Client: What is the target, and what is its site like?

Consultant: It is a tRNA adenosine deaminase from Streptosporangiales, possibly just one domain. The site spans helices and loops, mixing acidic side chains with leucines.

Client: Here is the target: MSIFSAVFCRAADAWTGAETELDDATTIDDVADVMRDACGAAAEGTMVLVMEADDEWFAIVRVDDHSDPRVFLSDVRVVHENPVAALLLDSGEIDAPEEGEGSGQKPYPQPGGDFRLLDDLGTPASDLVSLTTSEGLLPGDVLADVAERAGFGDPLEALRL

And the starting minibinder, 63 residues long: GFFERVRRKYQYLQELFQRRVRELRASRLSPEEKRRIYQFMQRALQKRVAAILRIVRAHLAAQ

Backbone model:
Amino acid sequence: MSIFSAVFCRAADAWTGAETELDDATTIDDVADVMRDACGAAAEGTMVLVMEADDEWFAIVRVDDHSDPRVFLSDVRVVHENPVAALLLDSGEIDAPEEGEGSGQKPYPQPGGDFRLLDDLGTPASDLVSLTTSEGLLPGDVLADVAERAGFGDPLEALRL
Amino acid sequence: GFFERVRRKYQYLQELFQRRVRELRASRLSPEEKRRIYQFMQRALQKRVAAILRIVRAHLAAQ
């Protein structure tokens, strides 16, 4: 699979991260279970899962303790071609986009989900929207910026190495 | 090994940056929008490289 995924767990004032696999996940609740298992005792705090597909898209799933998962997908169009991204539709927070008519340029990209899921982690909803709707910004660079603001930038880069 | 992965990651980030700069130059965006995006891309690259250097220093300290 060409999708990078990792869970970041905040305990006290420090983040730790581990690469993870979502091969067996079929619902968003399965993803939350993967996150809780990866975080262990830290699952009583904030857990953030990131997904990244090269320079095409990223996604974020956040769980706080046993709360319902909150999801963000940088470009909802990828759900038609990527089953891991399509899993996020199970959250009910993302609407699959309509396909374009074919002969003209379609509007891309289209972020979806909970735009406020990083408000208290350094990326207000307005920033998240502007970063993910700006033509030309690389999804991997946006993810790095978001991770730095939240405090898990170095663990992320270590796993991506 | 570790240092080869670092070298390859650095090369990849540089090549990706240059490819995206070429795409940005060819886009229909206004000059102001292009400058803003370029500055973001440049800062993002600098931040990722700085993180990699911190990871390298931690690796060397552990040896």
């Amino acid at each position: 699979m060409s999708i990078f995924s990792a869970v970041f767990c905040r305990a006290a004032d420090a983040w730790t991260g581990a690469e993870t696999e979502l091969d067996d996940a079929t619902t968003i609740d399965d993803v939350a279970d993967v996150m809780r298992d990866a975080c262990g005792a830290a699952a009583e705090g904030t857990m953030v899962l990131v997904m990244e597909a090269d320079d095409e898209w990223f996604a974020i799933v956040r769980v706080d303790d046993h709360s319902d998962p909150r999801v963000f997908l940088s470009d909802v169009r990828v759900v038609h071609e990527n089953p891991v991204a399509a899993l996020l539709l199970d959250s009910g927070e993302i609407d699959a986009p309509e396909e374009g008519e074919g002969s003209g340029q379609k509007p891309y990209p289209q972020p979806g989900g909970d735009f406020r899921l990083l408000d208290d982690l350094g990326t207000p909803a307005s920033d998240l929207v502007s970063l993910t709707t700006s033509e030309g910004l690389l999804p991997g660079d946006v993810l790095a910026d978001v991770a730095e603001r939240a405090g898990f930038g170095d663990p992320l880069e270590a796993l991506r190495l | 090994g570790f240092f080869e992965r670092v070298r390859r990651k650095y090369q990849y980030l540089q090549e990706l940056f240059q490819r995206r700069v070429r795409e940005l130059r060819a886009s229909r965006l206004s000059p102001e929008e292009k400058r803003r995006i370029y500055q973001f891309m440049q800062r993002a690259l600098q931040k990722r490289v700085a993180a990699i250097l911190r990871i390298v220093r931690a690796h060397l300290a552990a040896q």

Consultant: The binder meets the site mainly through two helices. Every structure and outcome here is a prediction, and none rests on a binding measurement.

Client: What do L16R and R20Q do in the binder's first helix?

Consultant: Together they are predicted to boost binding, giving a new running best. L16 lies against the target's L138; R16 keeps that contact and adds salt bridges to the target's D55 and D141. Q20, like R20, touches L138. Putting positive charge beside the aspartates plausibly helps, though this design cannot separate the swaps.

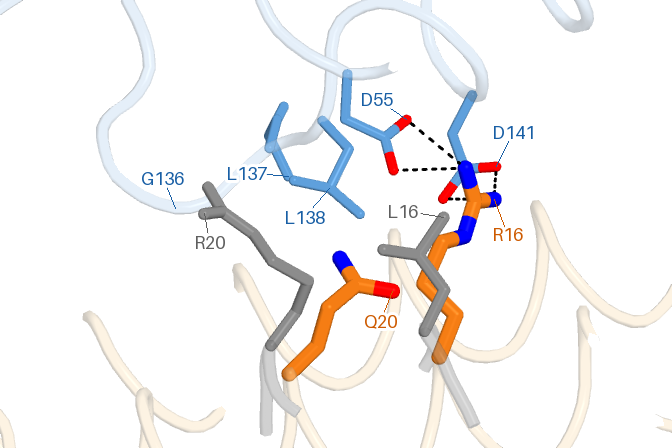
L16R and R20Q near target D55, L138 and D141, with old side chains gray, new ones orange and target residues blue. Dashes in these pictures mark polar contacts in a single prediction; only those that persist from model to model count as bonds in the text.

Client: And R16E?

Consultant: That design is less likely to bind, by the model. R16's salt bridges and leucine contact vanish, and the glutamate sits near the target's D55, where like charges probably repel. The binder's R19 pairs with D55 instead, apparently without making up the loss.

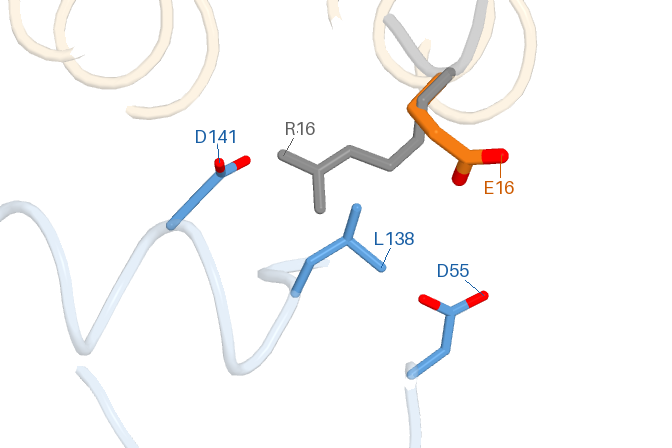
R16E with target D55, L138 and D141.

Client: What about R16D?

Consultant: It is predicted to diminish binding sharply. Aspartate also forfeits the salt bridges and only grazes the target's L138. Both acids suggest this spot prefers positive charge, but the contacts don't clearly explain why the shorter fares worse. R16 stays.

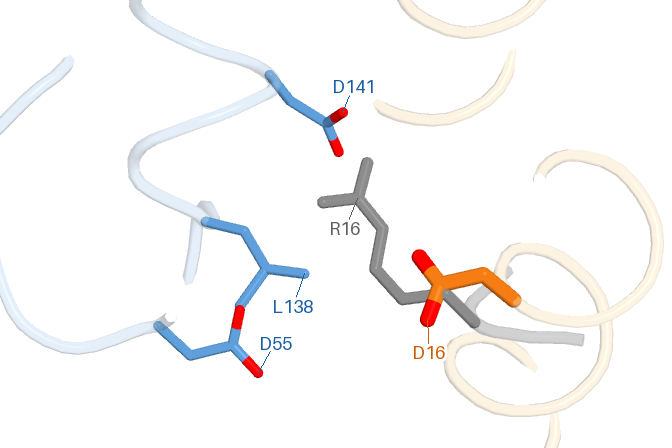
R16D with target D55, L138 and D141.

Client: How does I52L fare in the second helix?

Consultant: Predicted binding is about unchanged. Either side chain merely brushes the target's L161, so reshaping it probably matters little. I52 stays.

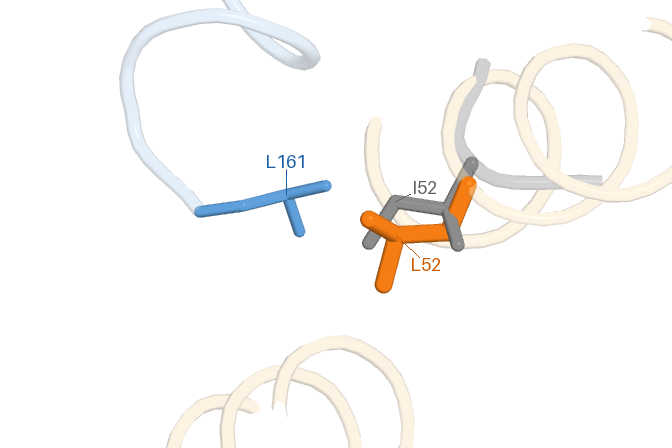
I52L beside target L161.

Client: K47R, on the same helix?

Consultant: The design is about as likely to bind, by the model. Lysine pairs with the target's D145 and E148, while arginine, also positive, pairs only with D145. K47 is retained.

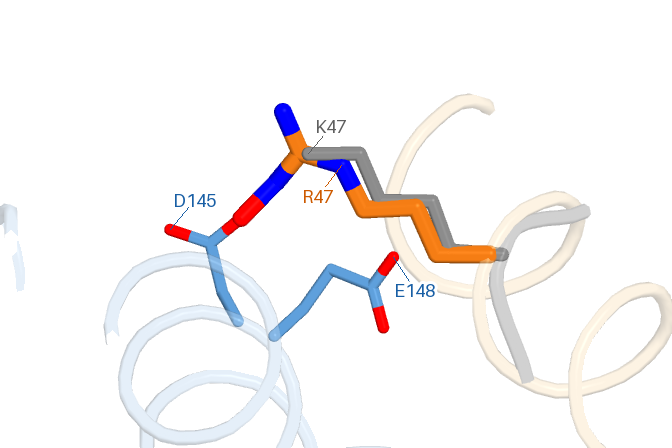
K47R with target D145 and E148.

Client: What happens with F40V, also in that helix?

Consultant: This design is more likely to bind, by the model, and becomes the running best. Phenylalanine touches the target's L131, L137 and D145; valine nestles against G136 and L137. The binder's I37 and M41 now reach the target's E135 and G136 respectively, so the smaller side chain may let the helix settle against this loop.

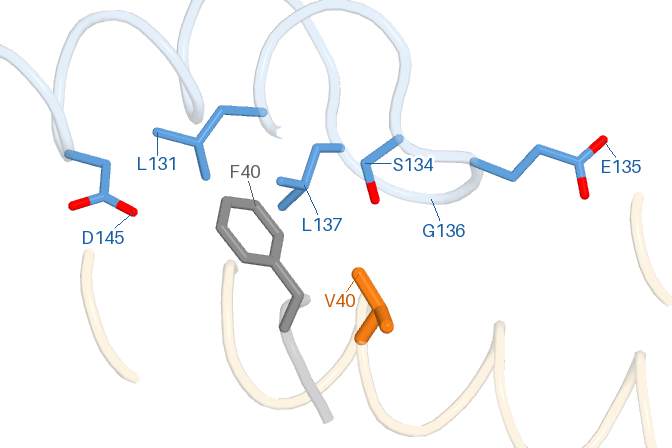
F40V with target L131, G136, L137 and D145.

Client: R48E with A51H, further along?

Consultant: The pair is predicted to diminish binding greatly and is dropped. R48 forms salt bridges with the target's D141 and E157; E48 faces them with like charge, though it pairs with the target's R160. H51 keeps alanine's contact with E157, adds the target's E148 and G153, and hydrogen-bonds to D154. The charge reversal is the likelier cause, but it isn't isolated.

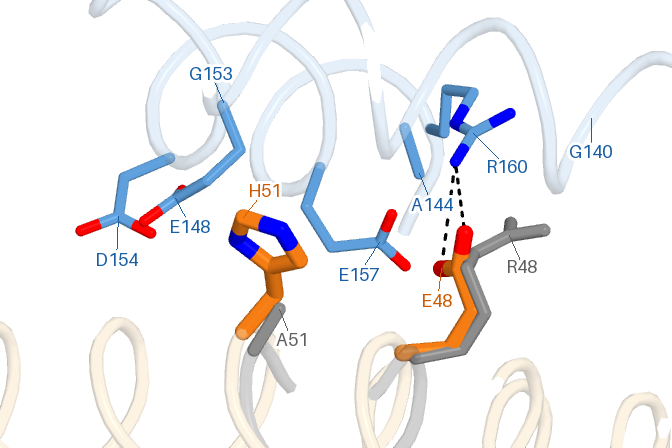
R48E and A51H with target E148, G153, D154, E157 and R160.

Client: R5K in the first helix, plus V40W?

Consultant: By the model, this design is less likely to bind, so neither is kept. K5 loses most of arginine's contact with the target's L161. Tryptophan spreads across the target's L131, L137, D141, V142 and D145, while the binder's I37 and M41 lose their loop contacts. That echoes phenylalanine, suggesting bulk at 40 is unhelpful, though R5K may contribute.

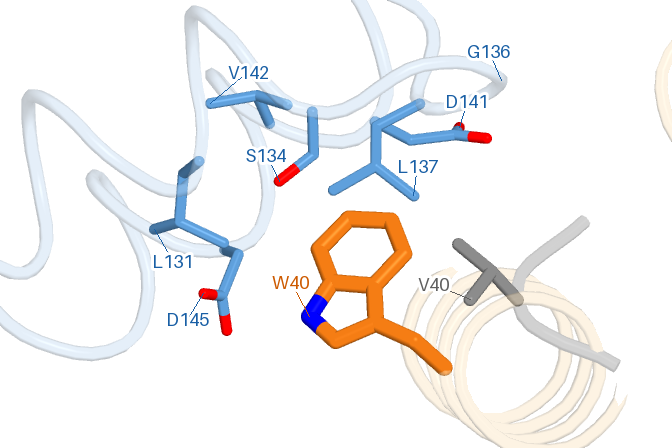
V40W with target L131, G136, L137, D141, V142 and D145.

Client: I37R and R48Q, both in the second helix?

Consultant: They are predicted to diminish binding steeply and are discarded. R37 turns isoleucine's contact with the target's E135 into a salt bridge. Q48, however, offers only a hydrogen bond to the target's D141, where arginine pairs with D141 and E157. Losing that charge may outweigh the gain, although either swap could be responsible.

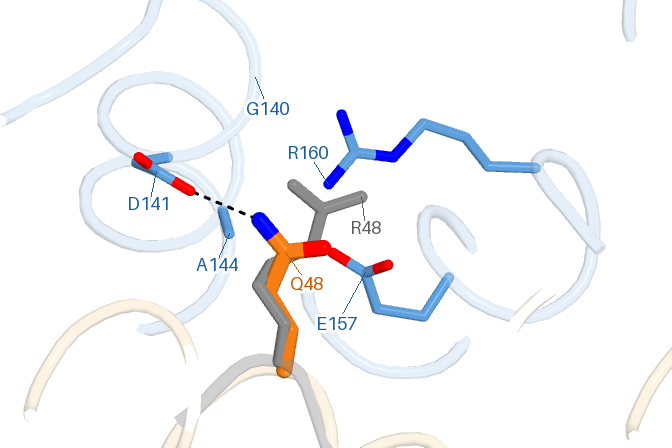
R48Q with target D141, E157 and R160.

Client: F2L near the N-terminus, with L29R in the binder's loop?

Consultant: Predicted binding hardly moves, and the running best stands. L2 has less contact with the target's L161 than phenylalanine does. R29 forms a salt bridge with the target's E135, which leucine only skims. The effects could be small or could cancel.

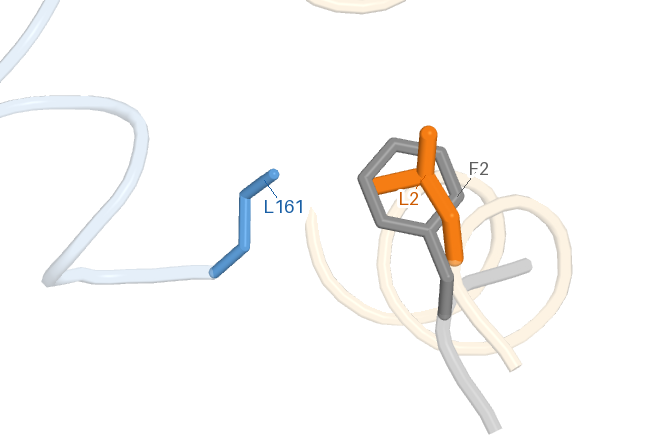
F2L beside target L161.

Client: And L29K alone?

Consultant: It leaves the design about as likely to bind, by the model, so L29 stays. Lysine also bridges to the target's E135. A charge pair at the interface's edge may gain little over contact with water.

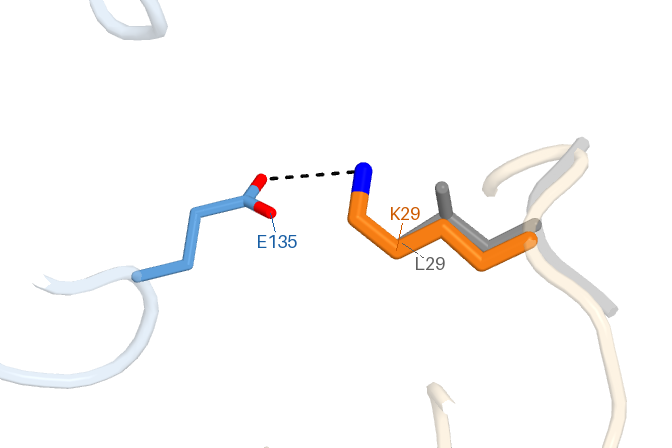
L29K beside target E135.

Client: F3Y in the first helix and I55V in the second?

Consultant: They make no real difference to predicted binding and aren't kept. Neither aromatic at position 3 has lasting contact with the target. Valine preserves isoleucine's contacts with the target's E157 and A158 and adds D154, so either branched side chain seems to fit.

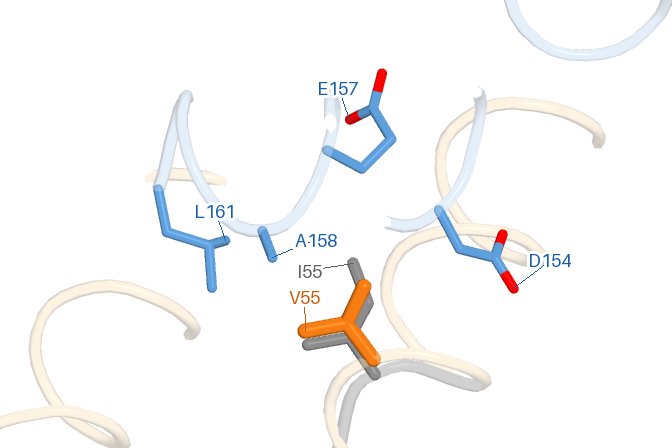
I55V with target D154, E157 and A158.

Client: K9R in the first helix, with A51V?

Consultant: This pair is predicted to boost binding and gives the new running best. K9 hydrogen-bonds to the backbone of the target's R160 and touches L161. R9 rests against both and forms a salt bridge with the target's E157, despite R160's nearby positive charge. V51 extends alanine's contact with E157 to the target's D154. Charge pairing, a snugger fit or both could explain the gain.

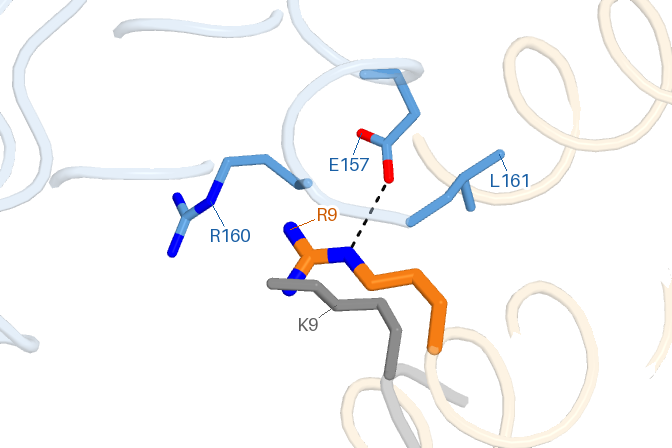
K9R with target E157, R160 and L161.

Client: R48H together with I55E?

Consultant: That design is far less likely to bind, by the model, and is set aside. It has no reliable predicted placement, so its contacts are unknown. In the running best, R48 pairs with the target's D141 and E157 and hydrogen-bonds to the G140 backbone, while I55 lies against D154, E157 and A158. Histidine is shorter and mostly neutral, and glutamate would add an acid among acids; either could hurt.

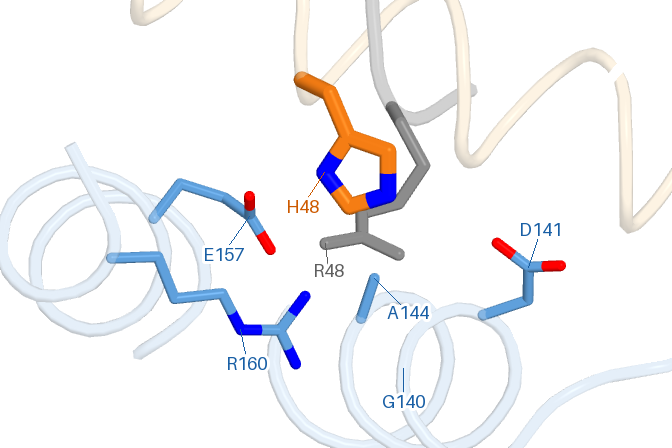
R48H with target G140, D141, A144 and E157.

Client: R54M, in the second helix?

Consultant: It is predicted to diminish binding substantially, so R54 stays. Arginine forms salt bridges with the target's E148 and D154, whereas methionine makes no lasting contact, and the binder's I55 loses touch with D154. Methionine is long but uncharged, which points to charge as what matters.

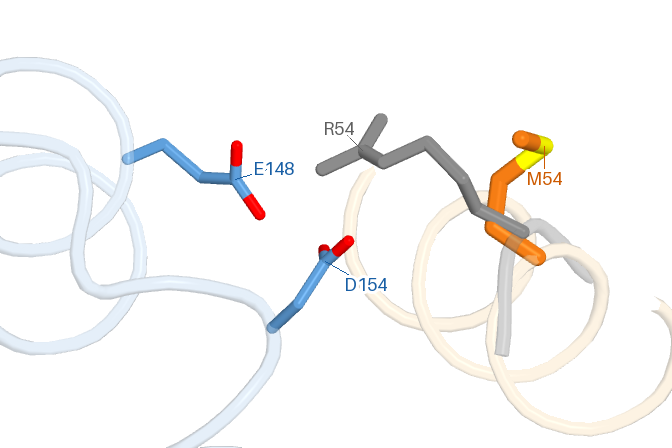
R54M with target E148 and D154.

Client: What about K47N?

Consultant: Predicted binding holds steady, and K47 remains. Asparagine gives up the salt bridge to the target's D145 and makes no persistent contact. With arginine also making little difference, this pairing looks dispensable.

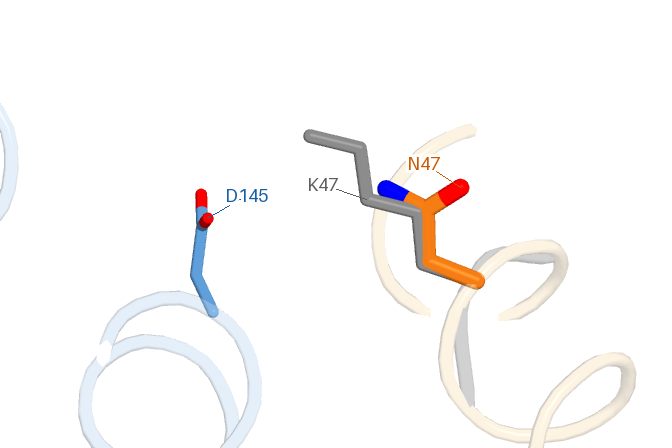
K47N beside target D145.

Client: V6I, in the first helix?

Consultant: The design is neither more nor less likely to bind, by the model. Both side chains lean on the target's L161, and the extra carbon seems to add nothing. V6 stays.

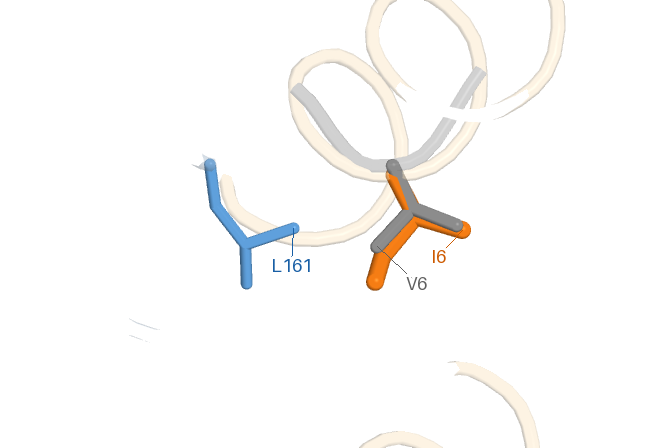
V6I beside target L161.

Client: F2L with R5A?

Consultant: Predicted binding is much the same, so neither is adopted. Position 2 only grazes the target's L161 either way, and A5 touches it as arginine does, suggesting that contact needs no long or charged side chain.

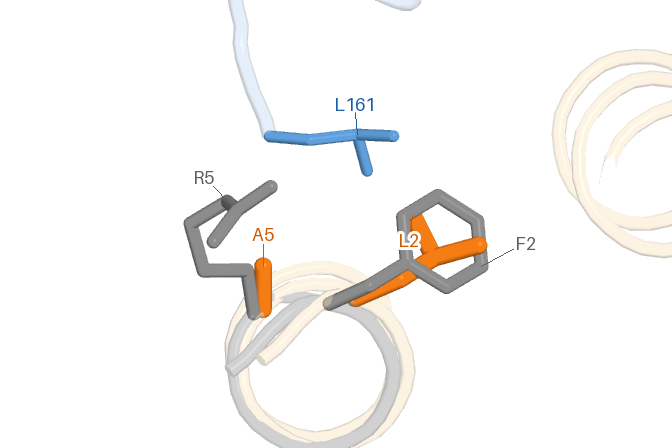
R5A and F2L beside target L161.

Client: Which design is best overall?

Consultant: The one carrying K9R, L16R, R20Q, F40V and A51V. By the model, it is far more likely to bind than the start, and its interface is predicted with confidence.

Its sequence is: GFFERVRRRYQYLQERFQRQVRELRASRLSPEEKRRIYQVMQRALQKRVAVILRIVRAHLAAQ

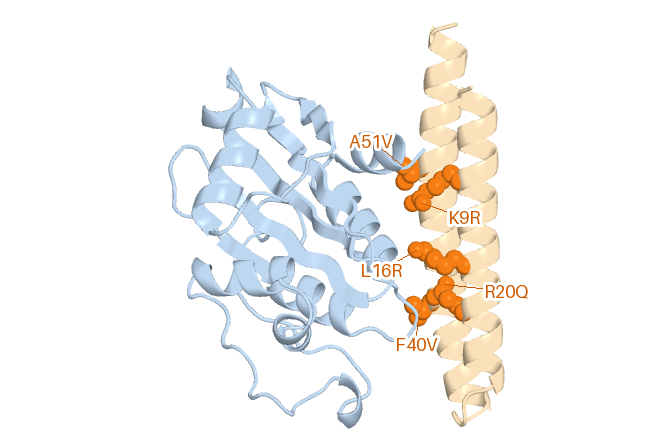
The whole final complex, target pale blue and binder pale orange, with side chains that differ from the start as orange spheres.

Client: So what does this target want from a binder?

Consultant: The predictions favor arginines facing its acids: binder R16 at target D55 and D141, R54 at E148 and D154, and R48 at D141 and E157. R48 is only ever replaced alongside another swap, but each such design suffers badly. They also favor compact, nonpolar V40 against the target's G136 and L137. R9 and V51 near the target's E157 are supported as a pair, Q20 only alongside R16, and position 55 appears to accept isoleucine or valine.

The predictions disfavor acids at binder position 16, and probably at 48 and 55, along with losing the charge at 54 or putting a large aromatic at 40. Positions 2, 3, 5, 6, 29, 47 and 52 seem more tolerant, and the results at 29 and 47 suggest that a salt bridge's value depends on where it sits.